Designing a minibinder against DsrE

The binder covers a patch of loops and helices on the sulfur reduction protein DsrE from Piscirickettsiaceae, where acidic and basic side chains mix with a few nonpolar ones.

Target sequence: MKILLIFNNEPYDGTDITWNGLRLATQLHQDQHEVRIFLMNDAVDLVRDIPTTDQSYDQDLKSIVETLLTEGISIKACGTCMSRCGLHKNKPYLTGVEKSTIKALSDWVTDSDRVINL

Starting binder, 74 residues: QREGPSEEEVIRAIMRDSYLRELLRDAVENGADENEYLARRLTRIMLRRRGMSPEAYRNLYRILRRLVRRLRAQ

The predicted pose of the binder on its target:
């Protein structure tokens, strides 16, 4: 199946929302589904190029995203959301993530068999 | 009576948290579009991490908005 996961929450906000979403993405990929990830709102911070080694949350969310990219999962991020928080303006973001648009999200929603909002 | 932390307490909390410090530095230095948007985001993060009441939102937001504005001004 083609399965779209839309992430909205700040990854390091002290909740497990993003971590469990990434666990679901991992399992769906292992089950041979075509997994698609779209990052919008606060979730674009997943691809921000800043150190995460001293952060207090007990999961390395950036490392999980890097693994999913290496495994060939498509990850797109809302360019408008990134711009509003200075993410892509003067330096690169996480390699392999595509800066994208609400139009591309609309196309992914209509092309996917399941859409899950997180 | 003031509810929630003082500005000094908020700044100290941010500087002690390497992720928040680097997030704030990165966003300000790389031209975040709106100081108020960044302040709202930081407020949400701190409220969730600390389990603070909605009443604390306005005080935190006012402090963080002022901080972001100062950092963007030379």
């Amino acid at each position: 199946m083609k399965i779209l996961l839309i992430f909205n929450n700040e990854p390091y906000d002290g909740t497990d929302i993003t971590w469990n979403g990434l666990r679901l993405a991992t399992q769906l990929h292992q089950d041979q589904h075509e997994v698609r990830i779209f990052l919008m709102n606060d979730a674009v911070d997943l691809v921000r190029d800043i150190p995460t080694t001293d952060q207090s949350y007990d999961q390395d969310l950036k490392s999980i995203v890097e693994t999913l990219l290496t495994e060939g999962i498509s990850i797109k991020a809302c360019g408008t959301c990134m711009s509003r928080c200075g993410l892509h303006k003067n330096k690169p973001y996480l390699t392999g993530v595509e800066k994208s648009t609400i139009k591309a999200l609309s196309d992914w929603v209509t092309d996917s068999d399941r859409v899950i909002n997180l | 009576q003031r509810e929630g932390p003082s500005e000094e307490e908020v700044i100290r909390a941010i500087m002690r948290d390497s992720y928040l410090r680097e997030l704030l530095r990165d966003a300000v230095e790389n031209g975040a579009d709106e100081n108020e948007y960044l302040a709202r985001r930081l407020t949400r993060i701190m409220l969730r991490r600390r389990g603070m009441s909605p009443e604390a939102y306005r005080n935190l937001y006012r402090i963080l908005r002022r901080l972001v504005r100062r950092l963007r001004a030379q």

The binder meets this surface mainly through its second and third helices and the loop between them. All structures and outcomes here are computed, and none has been confirmed by experiment. Each variant is made from the incumbent, the best design so far. Residues belong to the binder unless marked as the target's.

Problem 1. Determine whether the N30Q, E34P variant retains, exceeds, or falls short of the incumbent's predicted binding.

Solution. It falls short. N30, on helix 2, only grazes the target, while loop residue E34 forms a salt bridge with target R84. Proline removes that charge and constrains the backbone, though neither swap is tested alone.

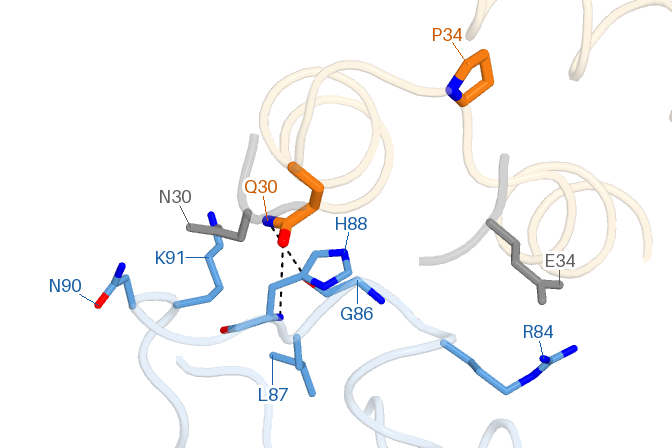
N30Q and E34P near target R84, G86 and K91, with old side chains gray, new ones orange and target residues blue. Only one of the repeated predictions is pictured each time, with dashes for its possible hydrogen bonds; the text counts only contacts that most of the models share.

Problem 2. What does Y37F do to binding?

Solution. It weakens predicted binding. On helix 3, either ring rests against target R84 and C85, so the contacts do not explain the cost of losing the hydroxyl.

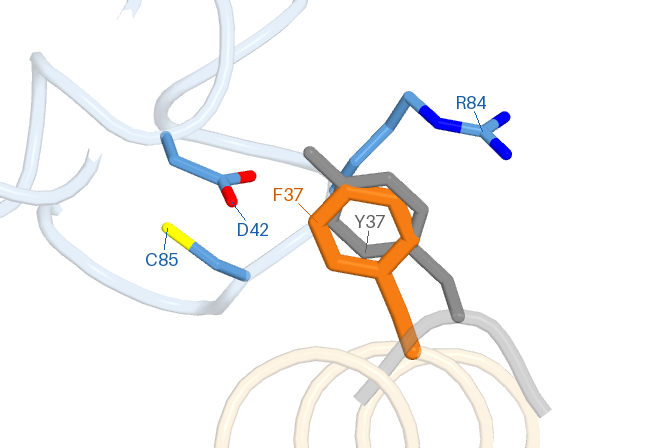
Y37F near target D42, R84 and C85.

Problem 3. Are L23I, Y37L and R48Y worth making together?

Solution. Probably not; binding is predicted to fall sharply. In the incumbent, L23 touches target R48, Y37 meets target R84 and C85, and binder R48 bonds to target N9 and D13. The variant cannot be placed reliably, but losing the charge paired with target D13 plausibly contributes.

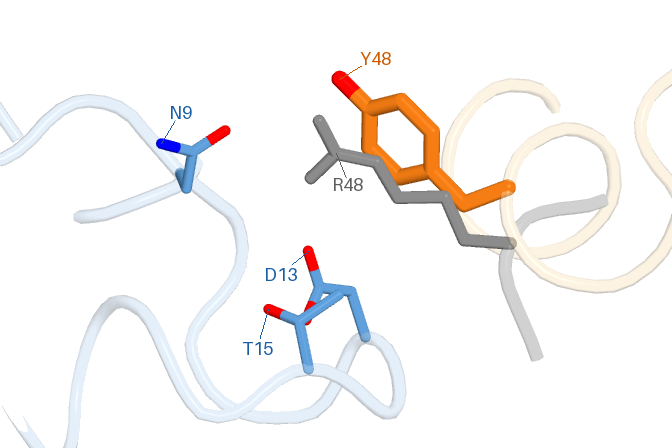
R48Y near target N9, D13 and T15.

Problem 4. Determine how Y37D compares with the incumbent.

Solution. Its predicted binding falls short. Aspartate could in principle attract target R84, but it probably cannot replace the broad ring lying against that residue and target C85.

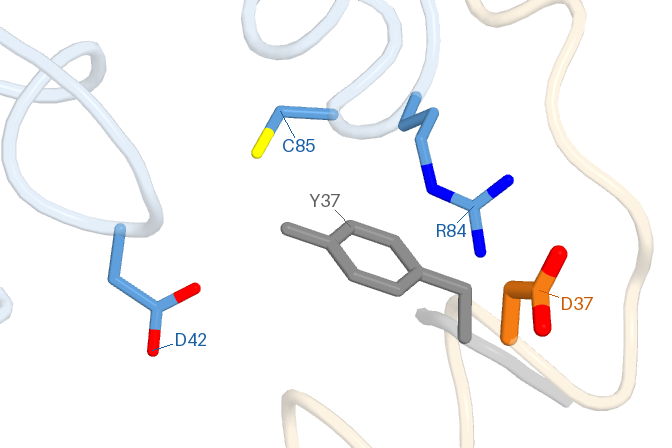
Y37D near target R84 and C85.

Problem 5. What do S18A, Y37F and R48K do to binding?

Solution. Nothing notable; predicted binding holds steady, and the incumbent stays. A18, on helix 2, settles against target D54, while F37 keeps target R84 but loses C85. K48 preserves the salt bridge to target D13 without the hydrogen bond to target N9. Gains and losses may cancel.

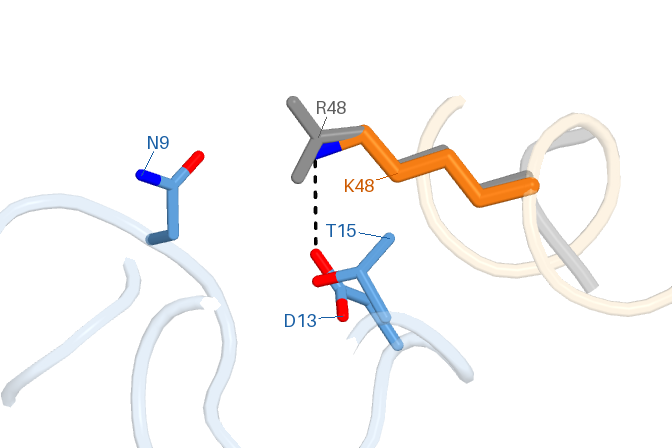
R48K near target N9 and D13.

Problem 6. Consider E22Q with G31F. Is it worth it?

Solution. Probably not; weaker binding is expected. E22 lies against target I50 and P51, and loop residue G31 makes a backbone hydrogen bond to target K89. A bulky ring may distort that loop, though the two effects cannot be separated.

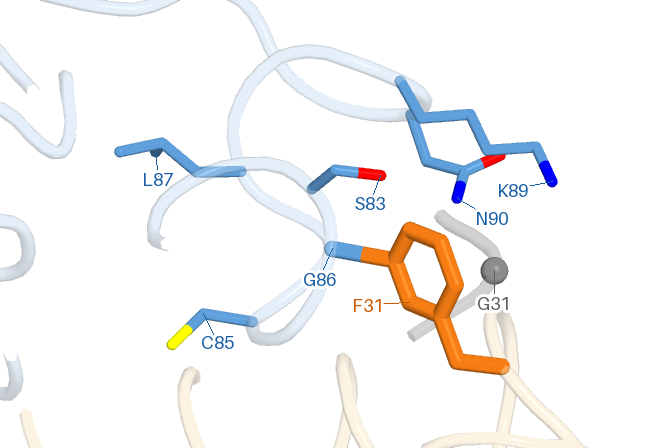
G31F near target G86 and K89.

Problem 7. Determine whether I45R retains, exceeds, or falls short of the incumbent's predicted binding.

Solution. It falls far short. I45, on helix 3, sits against target E10. Although arginine offers a complementary charge, the position seems to need compact nonpolar packing.

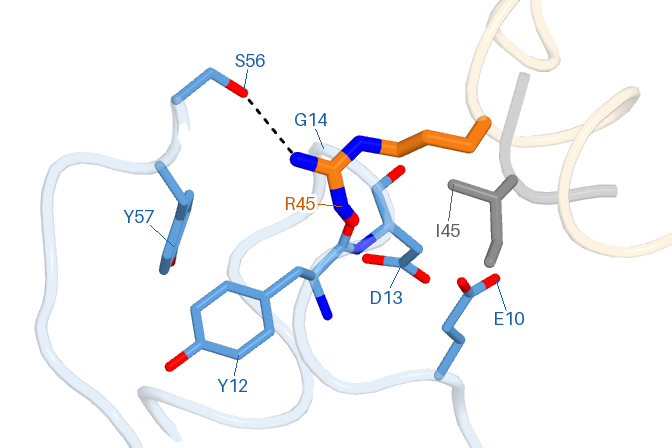
I45R near target E10, Y12 and D13.

Problem 8. What do Y19R, A32H and D33S do to binding?

Solution. They greatly weaken predicted binding. Y19 hydrogen-bonds to target E10 and nestles among target Y12, I50, T52 and Q55. In the loop, A32 touches target C85, and D33 engages target S83, R84 and K89. Two contact patches change at once, and either could account for the loss.

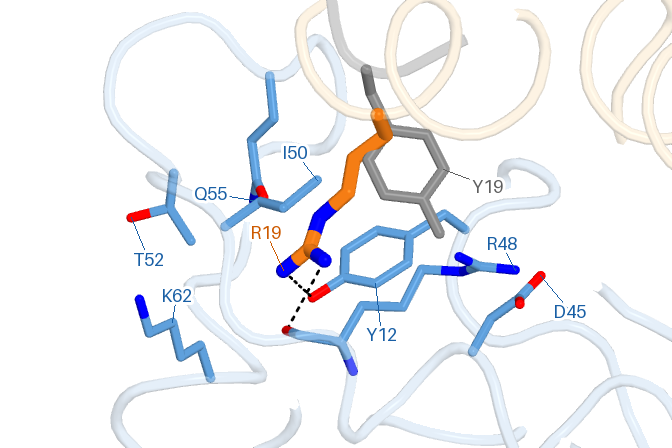
Y19R near target Y12, I50 and Q55.

Problem 9. Is R41W worth making?

Solution. Probably not; binding is predicted to fall. From helix 3, R41 forms salt bridges with target D42 and D45. Tryptophan cannot make them, which likely outweighs any relief of repulsion from nearby target R48.

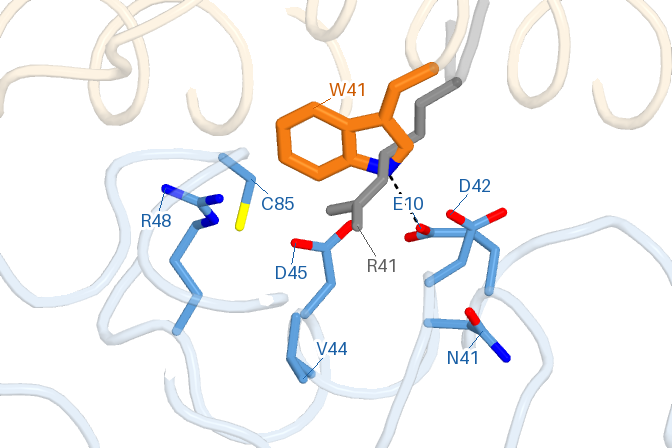
R41W near target D42, D45 and R48.

Problem 10. Determine how D26N with I45K compares with the incumbent.

Solution. Its predicted binding falls far short. D26N removes the helix 2 charge that pairs with target R48 and K91, while I45K again puts a long, charged side chain where isoleucine meets target E10. Both may hurt.

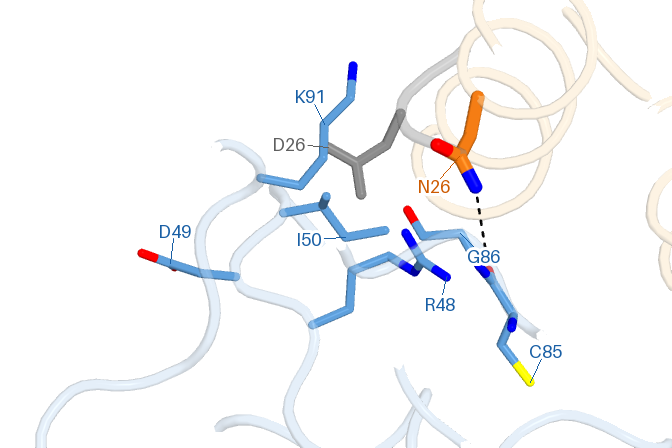
D26N near target R48 and K91.

Problem 11. What do G4S, S18A and Y19F do to binding?

Solution. They strengthen predicted binding, and all three enter the incumbent. The binder shifts on the target. F19 gives up the hydrogen bond to target E10 and fits against target E10, Y12, D45, R48 and I50. A18 gains a backbone hydrogen bond with target D54, R21 forms a salt bridge to the same residue, and D17 bonds to target S56. Position 4 makes no lasting contact either way. Shedding hydroxyls at 18 and 19 may let helix 2 seat better, but no swap is isolated.

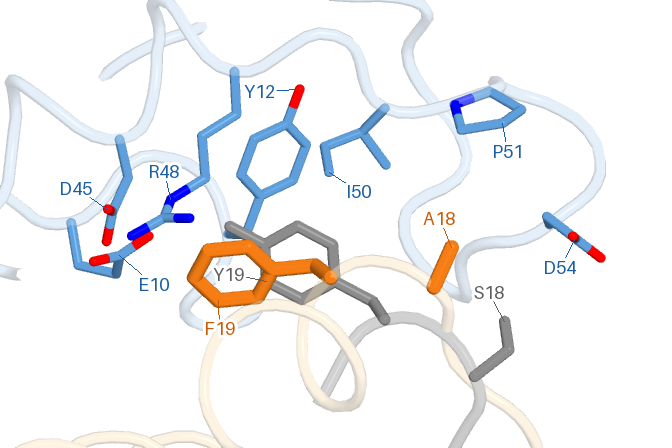
Y19F and S18A near target Y12, I50 and D54.

Problem 12. Consider Y37E, L38N and R49Q on helix 3. Are they worth it?

Solution. Probably not; predicted binding drops. The binder shifts, E37 leaves target R84 for C85 and G86, and N38 loses leucine's contact with target C85 while bonding to target R48. Q49 lacks arginine's contacts with target Y12 and D13. The new contacts apparently fail to repay those lost.

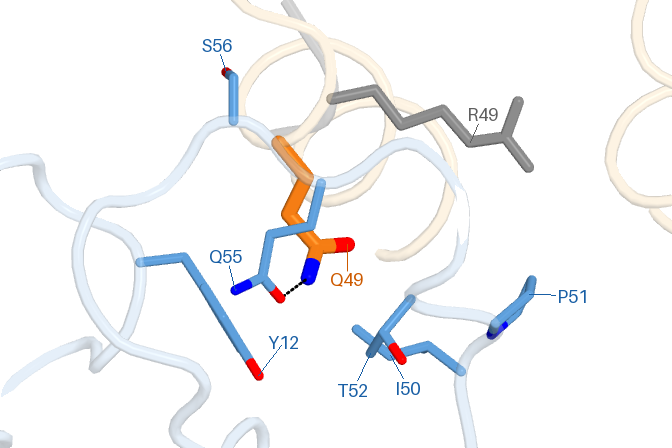
R49Q near target Y12, Q55 and S56, with the old binder laid onto the new pose.

Problem 13. Determine whether R48K alone retains, exceeds, or falls short of the incumbent's predicted binding.

Solution. It retains it, and the incumbent stays. Both side chains form a salt bridge with target D13, suggesting that either positive group serves.

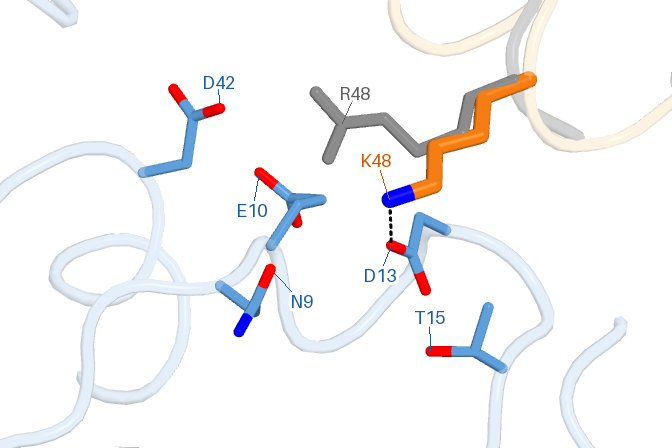
R48K near target E10, D13 and T15.

Problem 14. What do D17F and L38K do to binding?

Solution. They weaken predicted binding severely. Loop residue D17 hydrogen-bonds to target S56, which a phenylalanine side chain cannot do. L38 leans on target C85 and G86, where a charge may be poorly tolerated. Either swap could be responsible.

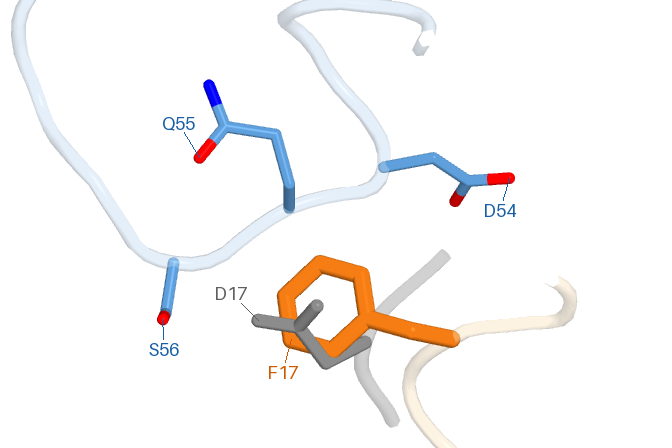
D17F near target D54, Q55 and S56, with the variant laid onto the earlier pose.

Problem 15. Is E34D with Y37F worth making?

Solution. Probably, yes. A gain in binding is predicted, and both swaps carry forward. E34 has no stable contact in the incumbent, whereas the shorter D34 forms a salt bridge with target R84. F37 adds contact with target C85, and A32 meets target R84, although D17 and A18 lose hydrogen bonds. Since Y37F alone hurt earlier, its value probably depends on D34 or the shifted binder.

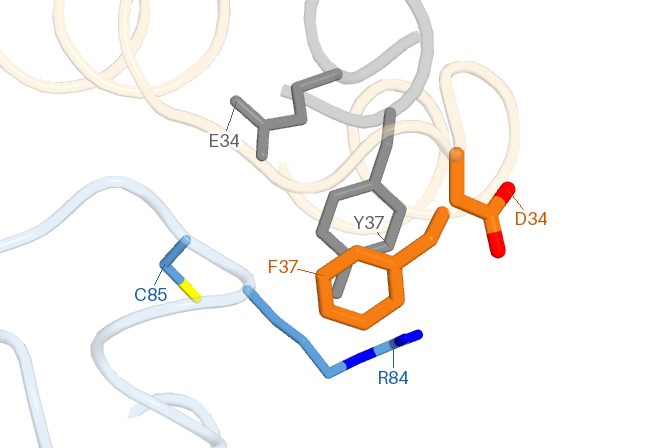
Y37F and E34D near target R84 and C85.

Problem 16. Determine how E22G with R48Y compares with the incumbent.

Solution. Its predicted binding falls far short. The swaps remove charges paired with target K91 and D13, respectively, and glycine may also loosen helix 2. Both variants containing R48Y fare badly, though neither isolates it.

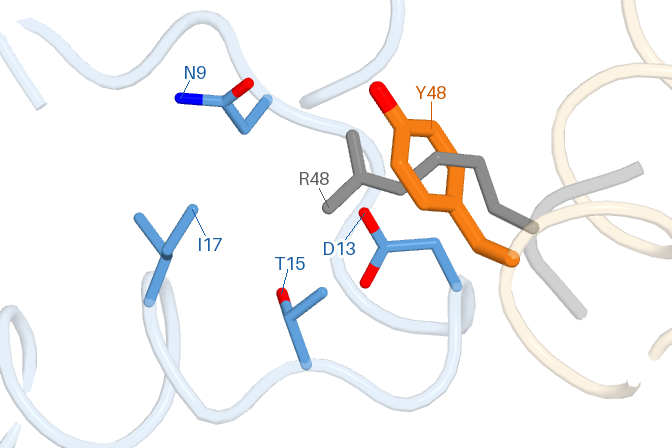
R48Y near target N9, D13 and I17.

Problem 17. What does D26T do to binding?

Solution. It sharply weakens predicted binding. Salt bridges to target R48 and K91 give way to a hydrogen bond with target R48. D17 and A18 recover their hydrogen bonds without rescuing the variant, suggesting that the negative charge matters greatly.

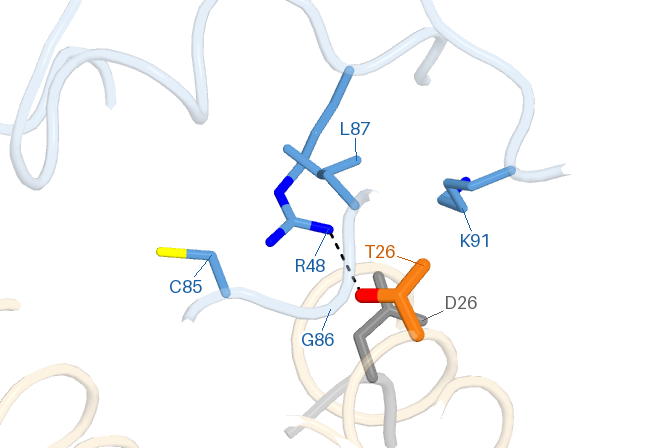
D26T near target R48 and K91.

Problem 18. Is R48K worth making in the present incumbent?

Solution. Probably, yes. Stronger binding is predicted, and the swap is kept. Lysine touches and pairs with target D13 just as arginine does, so the contacts do not explain why a previously neutral swap now helps.

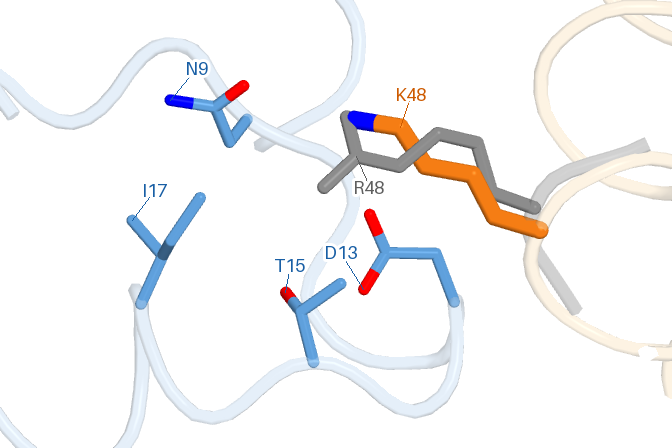
R48K near target D13, T15 and I17.

The best design carries G4S, S18A, Y19F, E34D, Y37F and R48K. Its interface is modelled with confidence, and its predicted binding is far better than that of the starting binder.

Final sequence: QRESPSEEEVIRAIMRDAFLRELLRDAVENGADDNEFLARRLTRIMLKRRGMSPEAYRNLYRILRRLVRRLRAQ

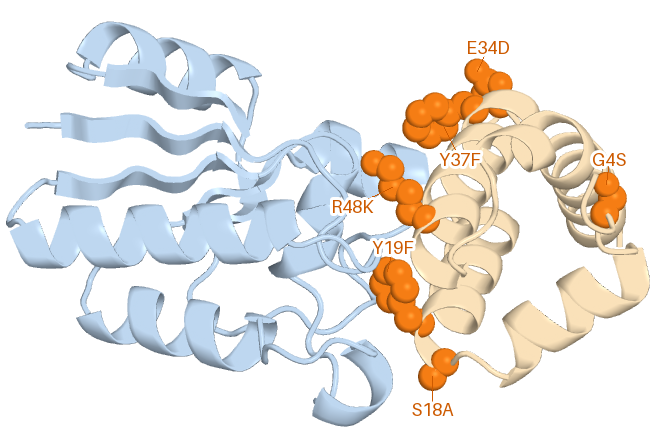
The final complex, with the target pale blue, the binder pale orange and side chains that differ from the start as orange spheres.

Against this target, the predictions favor matched charges around a few nonpolar contacts. Helix 2 does best with acidic D26 facing target R48 and K91, and E22 also pairing with target K91. Helix 3 supplies positive groups: R41 for target E10, D42 and D45, the untested R44 for target D42, and lysine or arginine at 48 for target D13. R49 adds hydrogen bonds to the target backbone.

For packing, the predictions favor a small residue at 18 beside phenylalanine at 19, isoleucine at 45, and an aromatic ring at 37 against target R84. Aspartate at 34 accompanies a gain, though its salt bridge is absent from the final model. They disfavor neutralizing 26 or 41, putting a long positive side chain at 45, and replacing the ring at 37 with an acid. Tyrosine at 48 and proline or bulky residues in the connecting loop also look unfavorable, though that evidence comes only from combined swaps.